Engineer: The target is PurS, a phosphoribosylformylglycinamidine synthase subunit from a Deltaproteobacteria bacterium.

Target: MKRSPSSRNDPDPSAKPTLRVEVRILPHPDLHHPEGETVRRALREFGLEGVEELFVGRLIVFTLQGESVAQARRRVEAICRSFLVNPVMETFTLSIEAVG

Starting minibinder: GVTILERRKSILQFGRGITIVTNMVLFEIEGRKYAFPVVRYYRNGKLISSEAYLISLTEKKLLFKVEVDVRNDEDFERVLREVIKREERIARRQ

Predicted structure:
Amino acid sequence: MKRSPSSRNDPDPSAKPTLRVEVRILPHPDLHHPEGETVRRALREFGLEGVEELFVGRLIVFTLQGESVAQARRRVEAICRSFLVNPVMETFTLSIEAVG
Amino acid sequence: GVTILERRKSILQFGRGITIVTNMVLFEIEGRKYAFPVVRYYRNGKLISSEAYLISLTEKKLLFKVEVDVRNDEDFERVLREVIKREERIARRQ
Repeated sequence: MKRSPSSRNDPDPSAKPTLRVEVRILPHPDLHHPEGETVRRALREFGLEGVEELFVGRLIVFTLQGESVAQARRRVEAICRSFLVNPVMETFTLSIEAVG
Repeated sequence: GVTILERRKSILQFGRGITIVTNMVLFEIEGRKYAFPVVRYYRNGKLISSEAYLISLTEKKLLFKVEVDVRNDEDFERVLREVIKREERIARRQ
């Protein structure tokens, strides 16, 4: 399927490009985060003393083929809630972009 | 009784010989959920501090923070058993 490069870039929901998925996982902001508190205290040895809240999380990045953006968002969100992210302790944000 | 919900271990290795090791267990007693992390801070391979926390996930608050003599995973499991016994006793009184 071809698109004119001069057109407005409305996504074609039926298209299945290669997708780059980023899952950013952070501790739930309402919960005490002892690992982050320890990192924060250690930062004083490097002269950074004004840190009030520090969270340590994970970034999971992968490419995905054979799915449209809409399909990928739905499937990956389900996988985050069931596997990649502990919903009791963590929150996540999801970024999906077509590449190429 | 007590249900163990999850066990985790995290190792953060930074430059300048700084390592932070966290053992953590999530557990539940009579519908109330807790997180029990113990954070070990190392500098150049030397253990500098070991701190235990008990966090109510149900109430979203820190119940206590205390320094502990935890040097390894085996020590963590010993302290975990003691904390669970304490919380079971408290739950029976409520």

Analyst: Every structure here, and every gain, loss or tie, is computed rather than measured.

Engineer: On neighbouring binder strands, Tyr41 touches the target's Thr38 and Ala42 and hydrogen-bonds to its Glu45, while Tyr53 meets target His32 and Pro34. Should Y41E with Y53F be avoided?

Analyst: Not necessarily; predicted binding is about level. Glu41 keeps only target Thr38, and Phe53 only Pro34, so the lost contacts seem dispensable here. The starting design remains the parent.

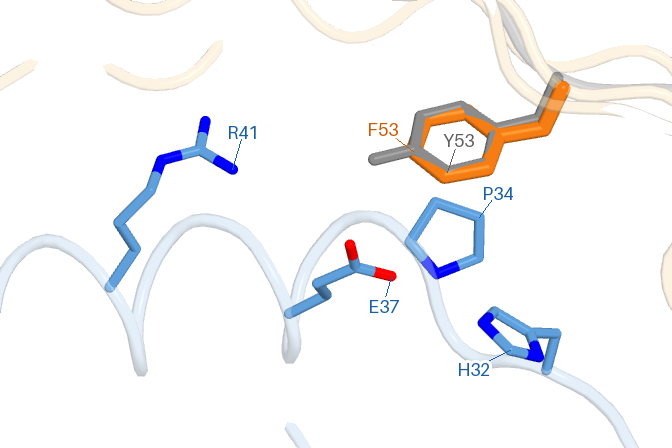
Y53F near target His32, Pro34, Glu37 and Arg41, with the old side chain gray, the new orange and target residues blue. These views use one predicted model apiece and draw its polar contacts as dashes; the discussion ignores those that don't recur across predictions.

Engineer: Binder Leu12 touches target Glu35 and Val56, Ile18 touches Phe46, and loop residue Leu57 meets Leu31, Val88 and Met89. Should I expect L12I, I18Y, L57I and Y53S to boost binding?

Analyst: No, expect a decline. No reliable pose emerges, so contacts cannot explain it.

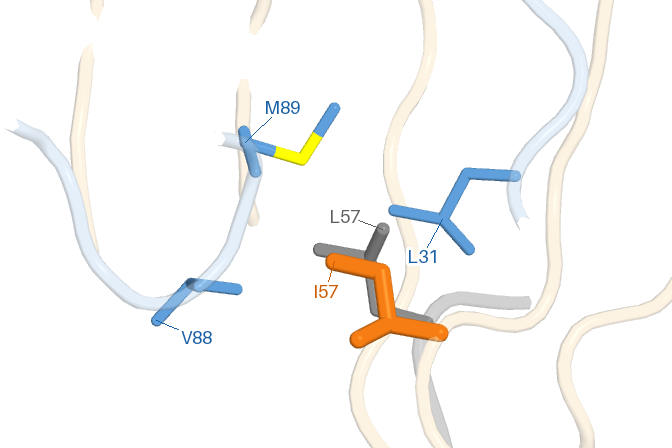
L57I beside target Leu31, Val88 and Met89.

Engineer: Binder Lys60 also rests against target Leu31. Good or bad for binding: K60V with L12T, Y41I and L57V?

Analyst: Very bad, by prediction, with the pose again uncertain. All four new residues branch near the backbone and may fit poorly, but none is isolated.

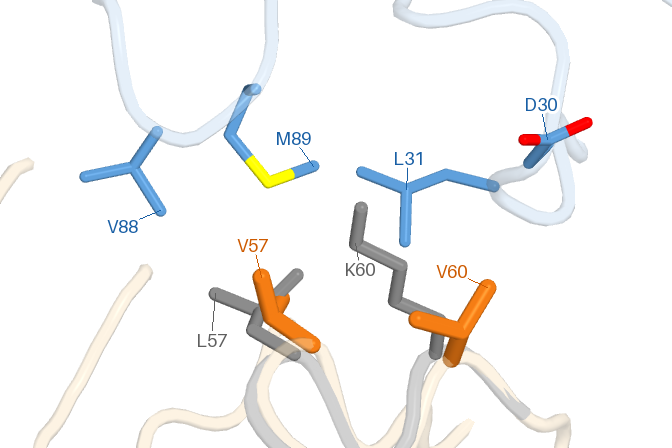
L57V and K60V near target Asp30, Leu31, Val88 and Met89.

Engineer: Binder Pro37, in the third strand, only grazes target Pro34. Characterise the effect of P37V with L57A.

Analyst: Favourable: predicted binding improves, and this becomes the parent. Val37 packs against target Pro34, and valine generally suits strands better than proline. Ala57 largely leaves its hydrophobic patch, while binder Leu26 and Lys33 reach target Val88. The sheet may settle better, though either change could be responsible.

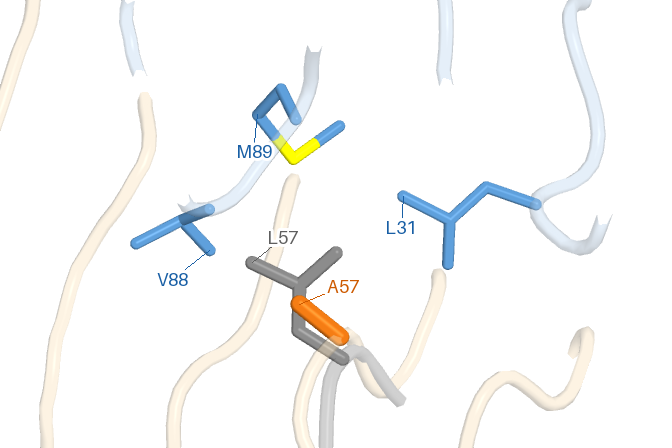
L57A beside target Leu31, Val88 and Met89.

Engineer: Binder Ser10 hydrogen-bonds to target Glu35, and Ile55 touches His32 and Pro34. Are S10N and I55M, with Y41L and Y53L, expected to increase affinity?

Analyst: No, a decrease is expected. Asn10 keeps the bond, but Met55 trades target Pro34 for Leu31, and Leu41 hardly reaches the target helix. Thinner helix coverage may outweigh a new salt bridge from binder Lys60 to target Asp30.

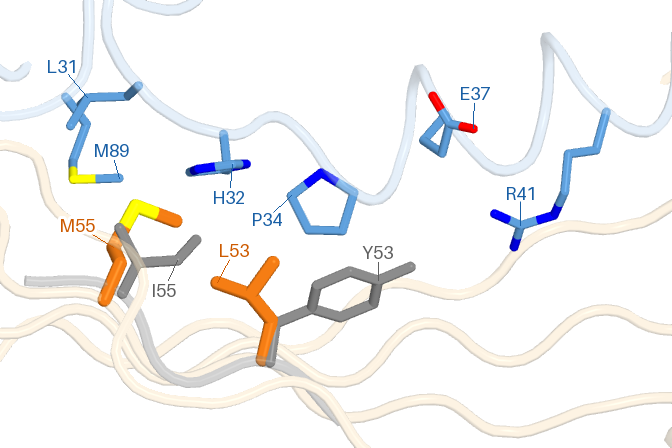
I55M and Y53L near target Leu31, His32, Pro34, Glu37, Arg41 and Met89.

Engineer: Binder Leu12, Tyr41 and Lys60 still cover target Glu35 and Val56, Thr38 and Ala42, and Leu31, respectively. Should L12W, Y41W and K60R be avoided?

Analyst: Yes, modelled binding drops sharply. Trp12 hydrogen-bonds to target Glu35, Trp41 shifts from Thr38 to Arg41, and Arg60 engages His28 and Asp30. These gains don't explain the drop; the added bulk may fit badly.

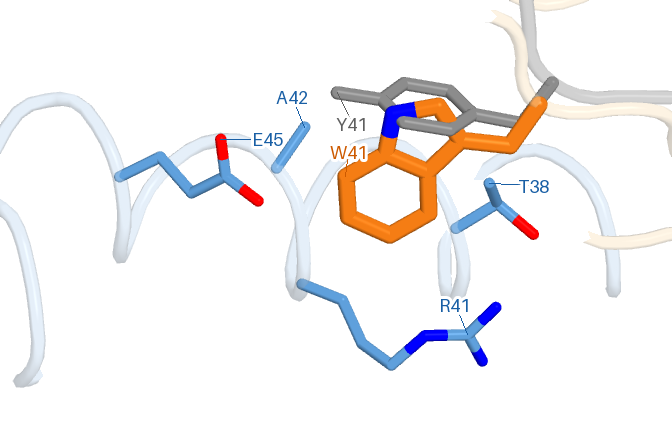
Y41W against target Thr38, Arg41, Ala42 and Glu45.

Engineer: Binder Phe14 sits on the target's Val39, and the binder's own Val39 on target Pro34 and Thr38. Should I expect F14E with V39I to boost binding?

Analyst: No, expect a steep decline, with no dependable pose. Putting charge against a hydrophobic side chain is a plausible cause, though Ile39 could also crowd the helix.

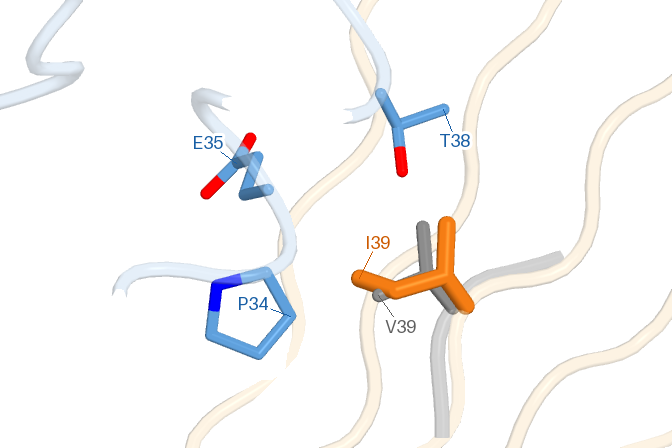
V39I near target Pro34, Glu35 and Thr38.

Engineer: Binder Leu26 touches target Val88 and Met89, Ala35 touches Met89, and Glu51 pairs with Arg41. Good or bad for binding: L26Q, A35L and E51D?

Analyst: Good, the predictions say, making this the parent. Gln26 hydrogen-bonds to target Asn86 while keeping Val88. Leu35 lies against target Met89, as does binder Met24 again. A better match to this partly polar, partly hydrophobic loop may outweigh Asp51 losing the salt bridge.

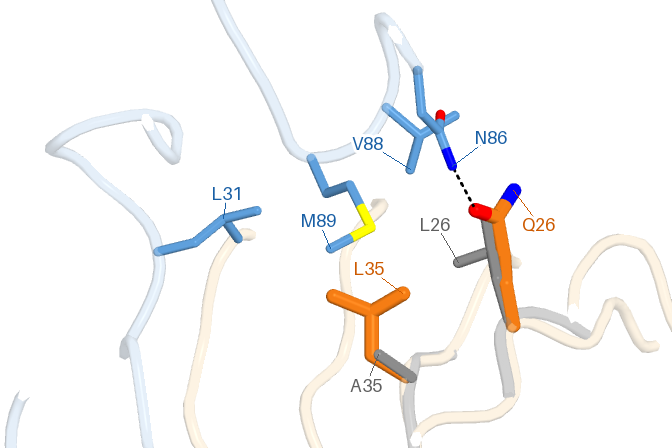
L26Q and A35L near target Leu31, Asn86, Val88 and Met89.

Engineer: Binder Asp51 just brushes target Arg41, while strand residue Gly15 and helix residues Ile84 and Glu87 have no lasting partner. Characterise the effect of G15R, D51T, I84L and E87Q.

Analyst: Favourable: computed binding improves, and all four enter the parent. None steadily touches the target, so direct contacts offer little explanation, although binder Tyr53 now packs against target Glu37. The binder's own fold may benefit.

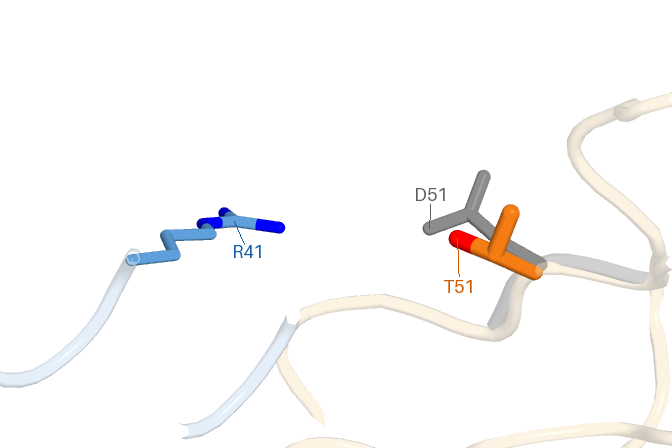
D51T near target Arg41.

Engineer: Binder Arg16, in a loop, leans on target Phe46, and Leu35 on Met89. Is R16G with L35A expected to increase affinity?

Analyst: No, a decrease is expected. Gly16 scarcely reaches target Phe46. Ala35 still touches target Met89, but binder Met24 loses it. Reduced packing at either site could be the cause.

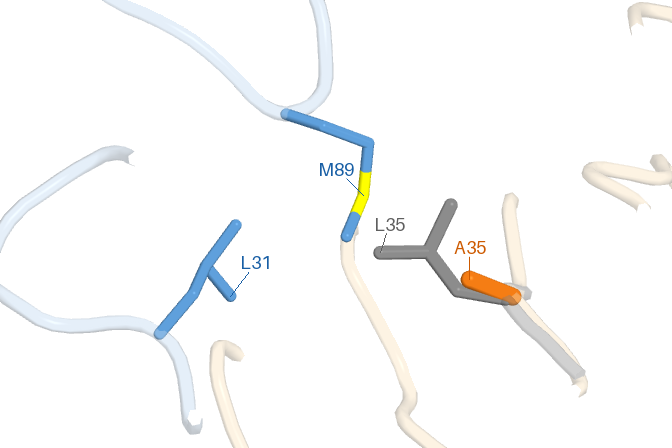
L35A near target Leu31 and Met89.

Engineer: Binder Arg8 pairs with target Glu90, and Arg43 with Glu45. Ile20 covers target Thr38 and Val39, and Tyr53 covers His32, Pro34 and Glu37. Should R8Q, I20V, R43D and Y53Q be avoided?

Analyst: Yes, predicted binding falls heavily. Both salt bridges vanish, Val20 loses target Val39, and Gln53 loses His32 while hydrogen-bonding to Glu37. Asp43 may also be repelled by target Glu45. The losses probably add up.

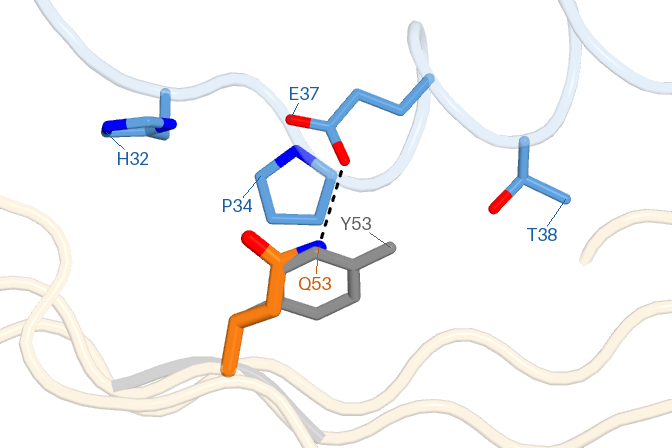
Y53Q near target His32, Pro34, Glu37 and Thr38.

Engineer: Binder Leu12 lies against target Glu35 and Val56, and Leu35 against Met89. Should I expect L12D with L35R to boost binding?

Analyst: No, expect a large decline, without a trustworthy pose. Both put charge on hydrophobic contacts, and Asp12 would neighbour the target's acidic Glu35, so either could be at fault.

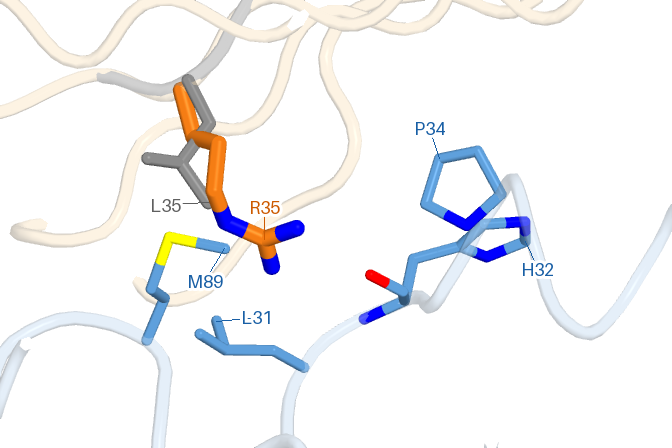
L35R laid onto the parent's pose, near target Leu31, His32, Pro34 and Met89.

Engineer: Binder Ile18 and Arg43 share target Phe46, with Arg43 also bridging to Glu45. Good or bad for binding: I18F and R43Y, plus L35W at target Met89?

Analyst: Very bad in the predictions. Phe18 and Trp35 keep their partners, but Tyr43 holds neither. The missing salt bridge may matter, as may crowding by the rings.

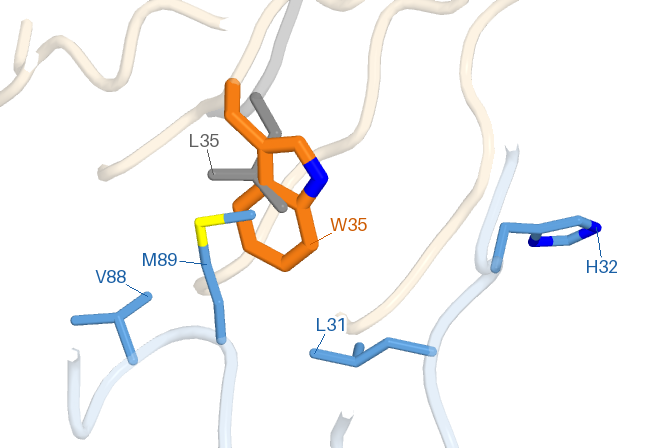
L35W near target Leu31, His32, Val88 and Met89.

Engineer: Binder Glu6 and Gln26 both hydrogen-bond to target Asn86. Characterise the effect of E6M and Q26A, with R16G at target Phe46.

Analyst: Unfavourable: modelled binding suffers. Met6 packs against target Asn86 and Met89, and Ala26 keeps Val88, but both hydrogen bonds go. Asn86 may prefer polar partners, though Gly16 also gives up packing.

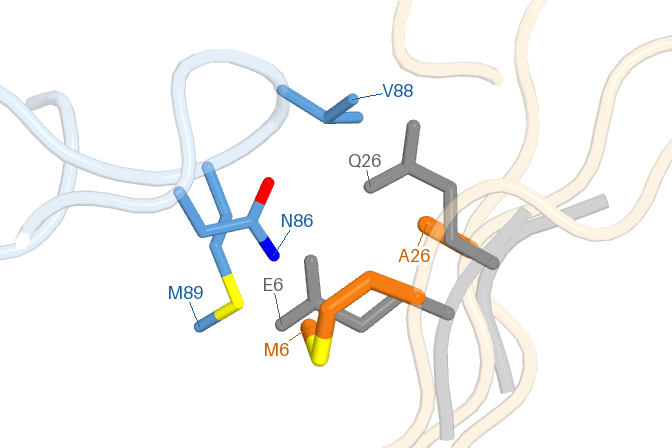
E6M and Q26A near target Asn86, Val88 and Met89.

Engineer: Binder Ser49 hydrogen-bonds to target Arg41, and Tyr53 spans His32, Pro34 and Glu37. Is S49D with Y53H expected to increase affinity?

Analyst: No, little change is expected, and the parent stays. Asp49 forms a salt bridge with target Arg41, while His53 loses Glu37. These may cancel, or both be minor.

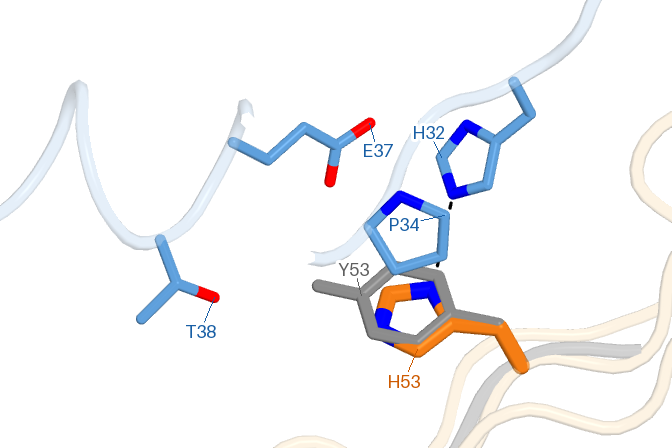
Y53H near target His32, Pro34, Glu37 and Thr38.

Engineer: Binder Phe14 touches target Val39, Arg16 touches Phe46, Gln26 bonds to Asn86, and Tyr41 spans Thr38, Arg41, Ala42 and Glu45. Should F14L, R16G, Q26L and Y41L be avoided?

Analyst: Yes, predicted binding drops. Leu14 and Gly16 largely lose contact, Leu26 cannot make the hydrogen bond, and Leu41 keeps only target Thr38. Binder Leu12 also loses its partners, suggesting a looser grip on the helix.

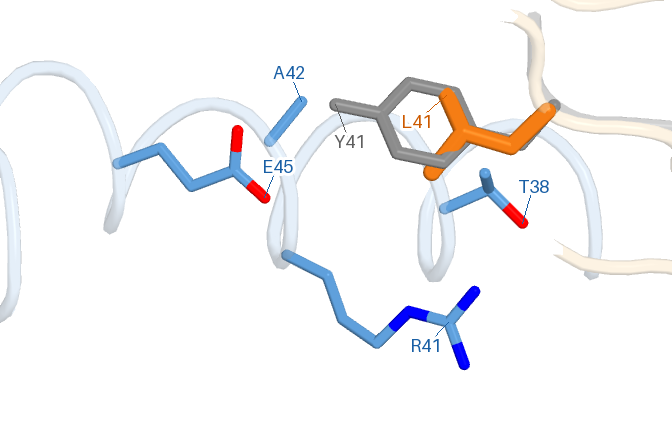
Y41L near target Thr38, Arg41, Ala42 and Glu45.

Engineer: Which design is best overall?

Analyst: The one carrying G15R, L26Q, A35L, P37V, E51T, L57A, I84L and E87Q. Its modelled interface is confident, and its predicted binding far exceeds the start's.

Final sequence: GVTILERRKSILQFRRGITIVTNMVQFEIEGRKYLFVVVRYYRNGKLISSTAYLISATEKKLLFKVEVDVRNDEDFERVLREVLKRQERIARRQ

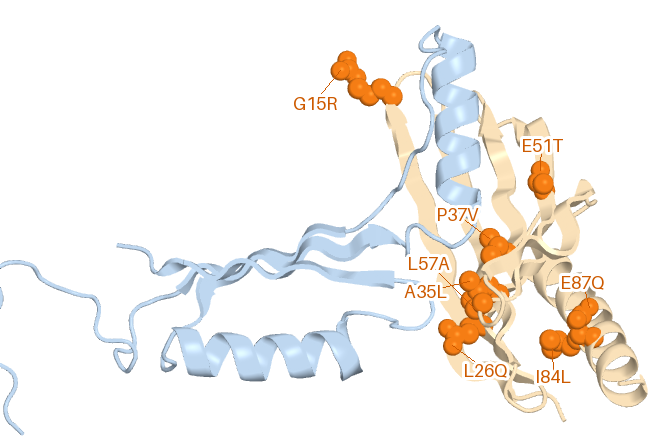
The final complex, with the target pale blue, the binder pale orange and side chains that differ from the start as orange spheres.

Engineer: What does this target want from a binder?

Analyst: The predictions favour a sheet covering the target helix from Pro34 to Phe46, using hydrophobic binder residues Leu12, Phe14, Ile18, Ile20, Val37 and Val39, with Met24 and Leu35 on target Met89. They favour polar partners around that: binder Glu6 and Gln26 for target Asn86, Ser10 and Thr22 for Glu35, Arg8 for Glu90, and Arg43 for Glu45. Binder positions 41, 49 and 53 tolerate some variation, and 51 needs no salt bridge.

The predictions disfavour designs with charge at binder positions 12, 14 or 35, tryptophan in the interface, glycine at 16, or Arg43 replaced. Changes always came in groups, so each single-position preference is an inference.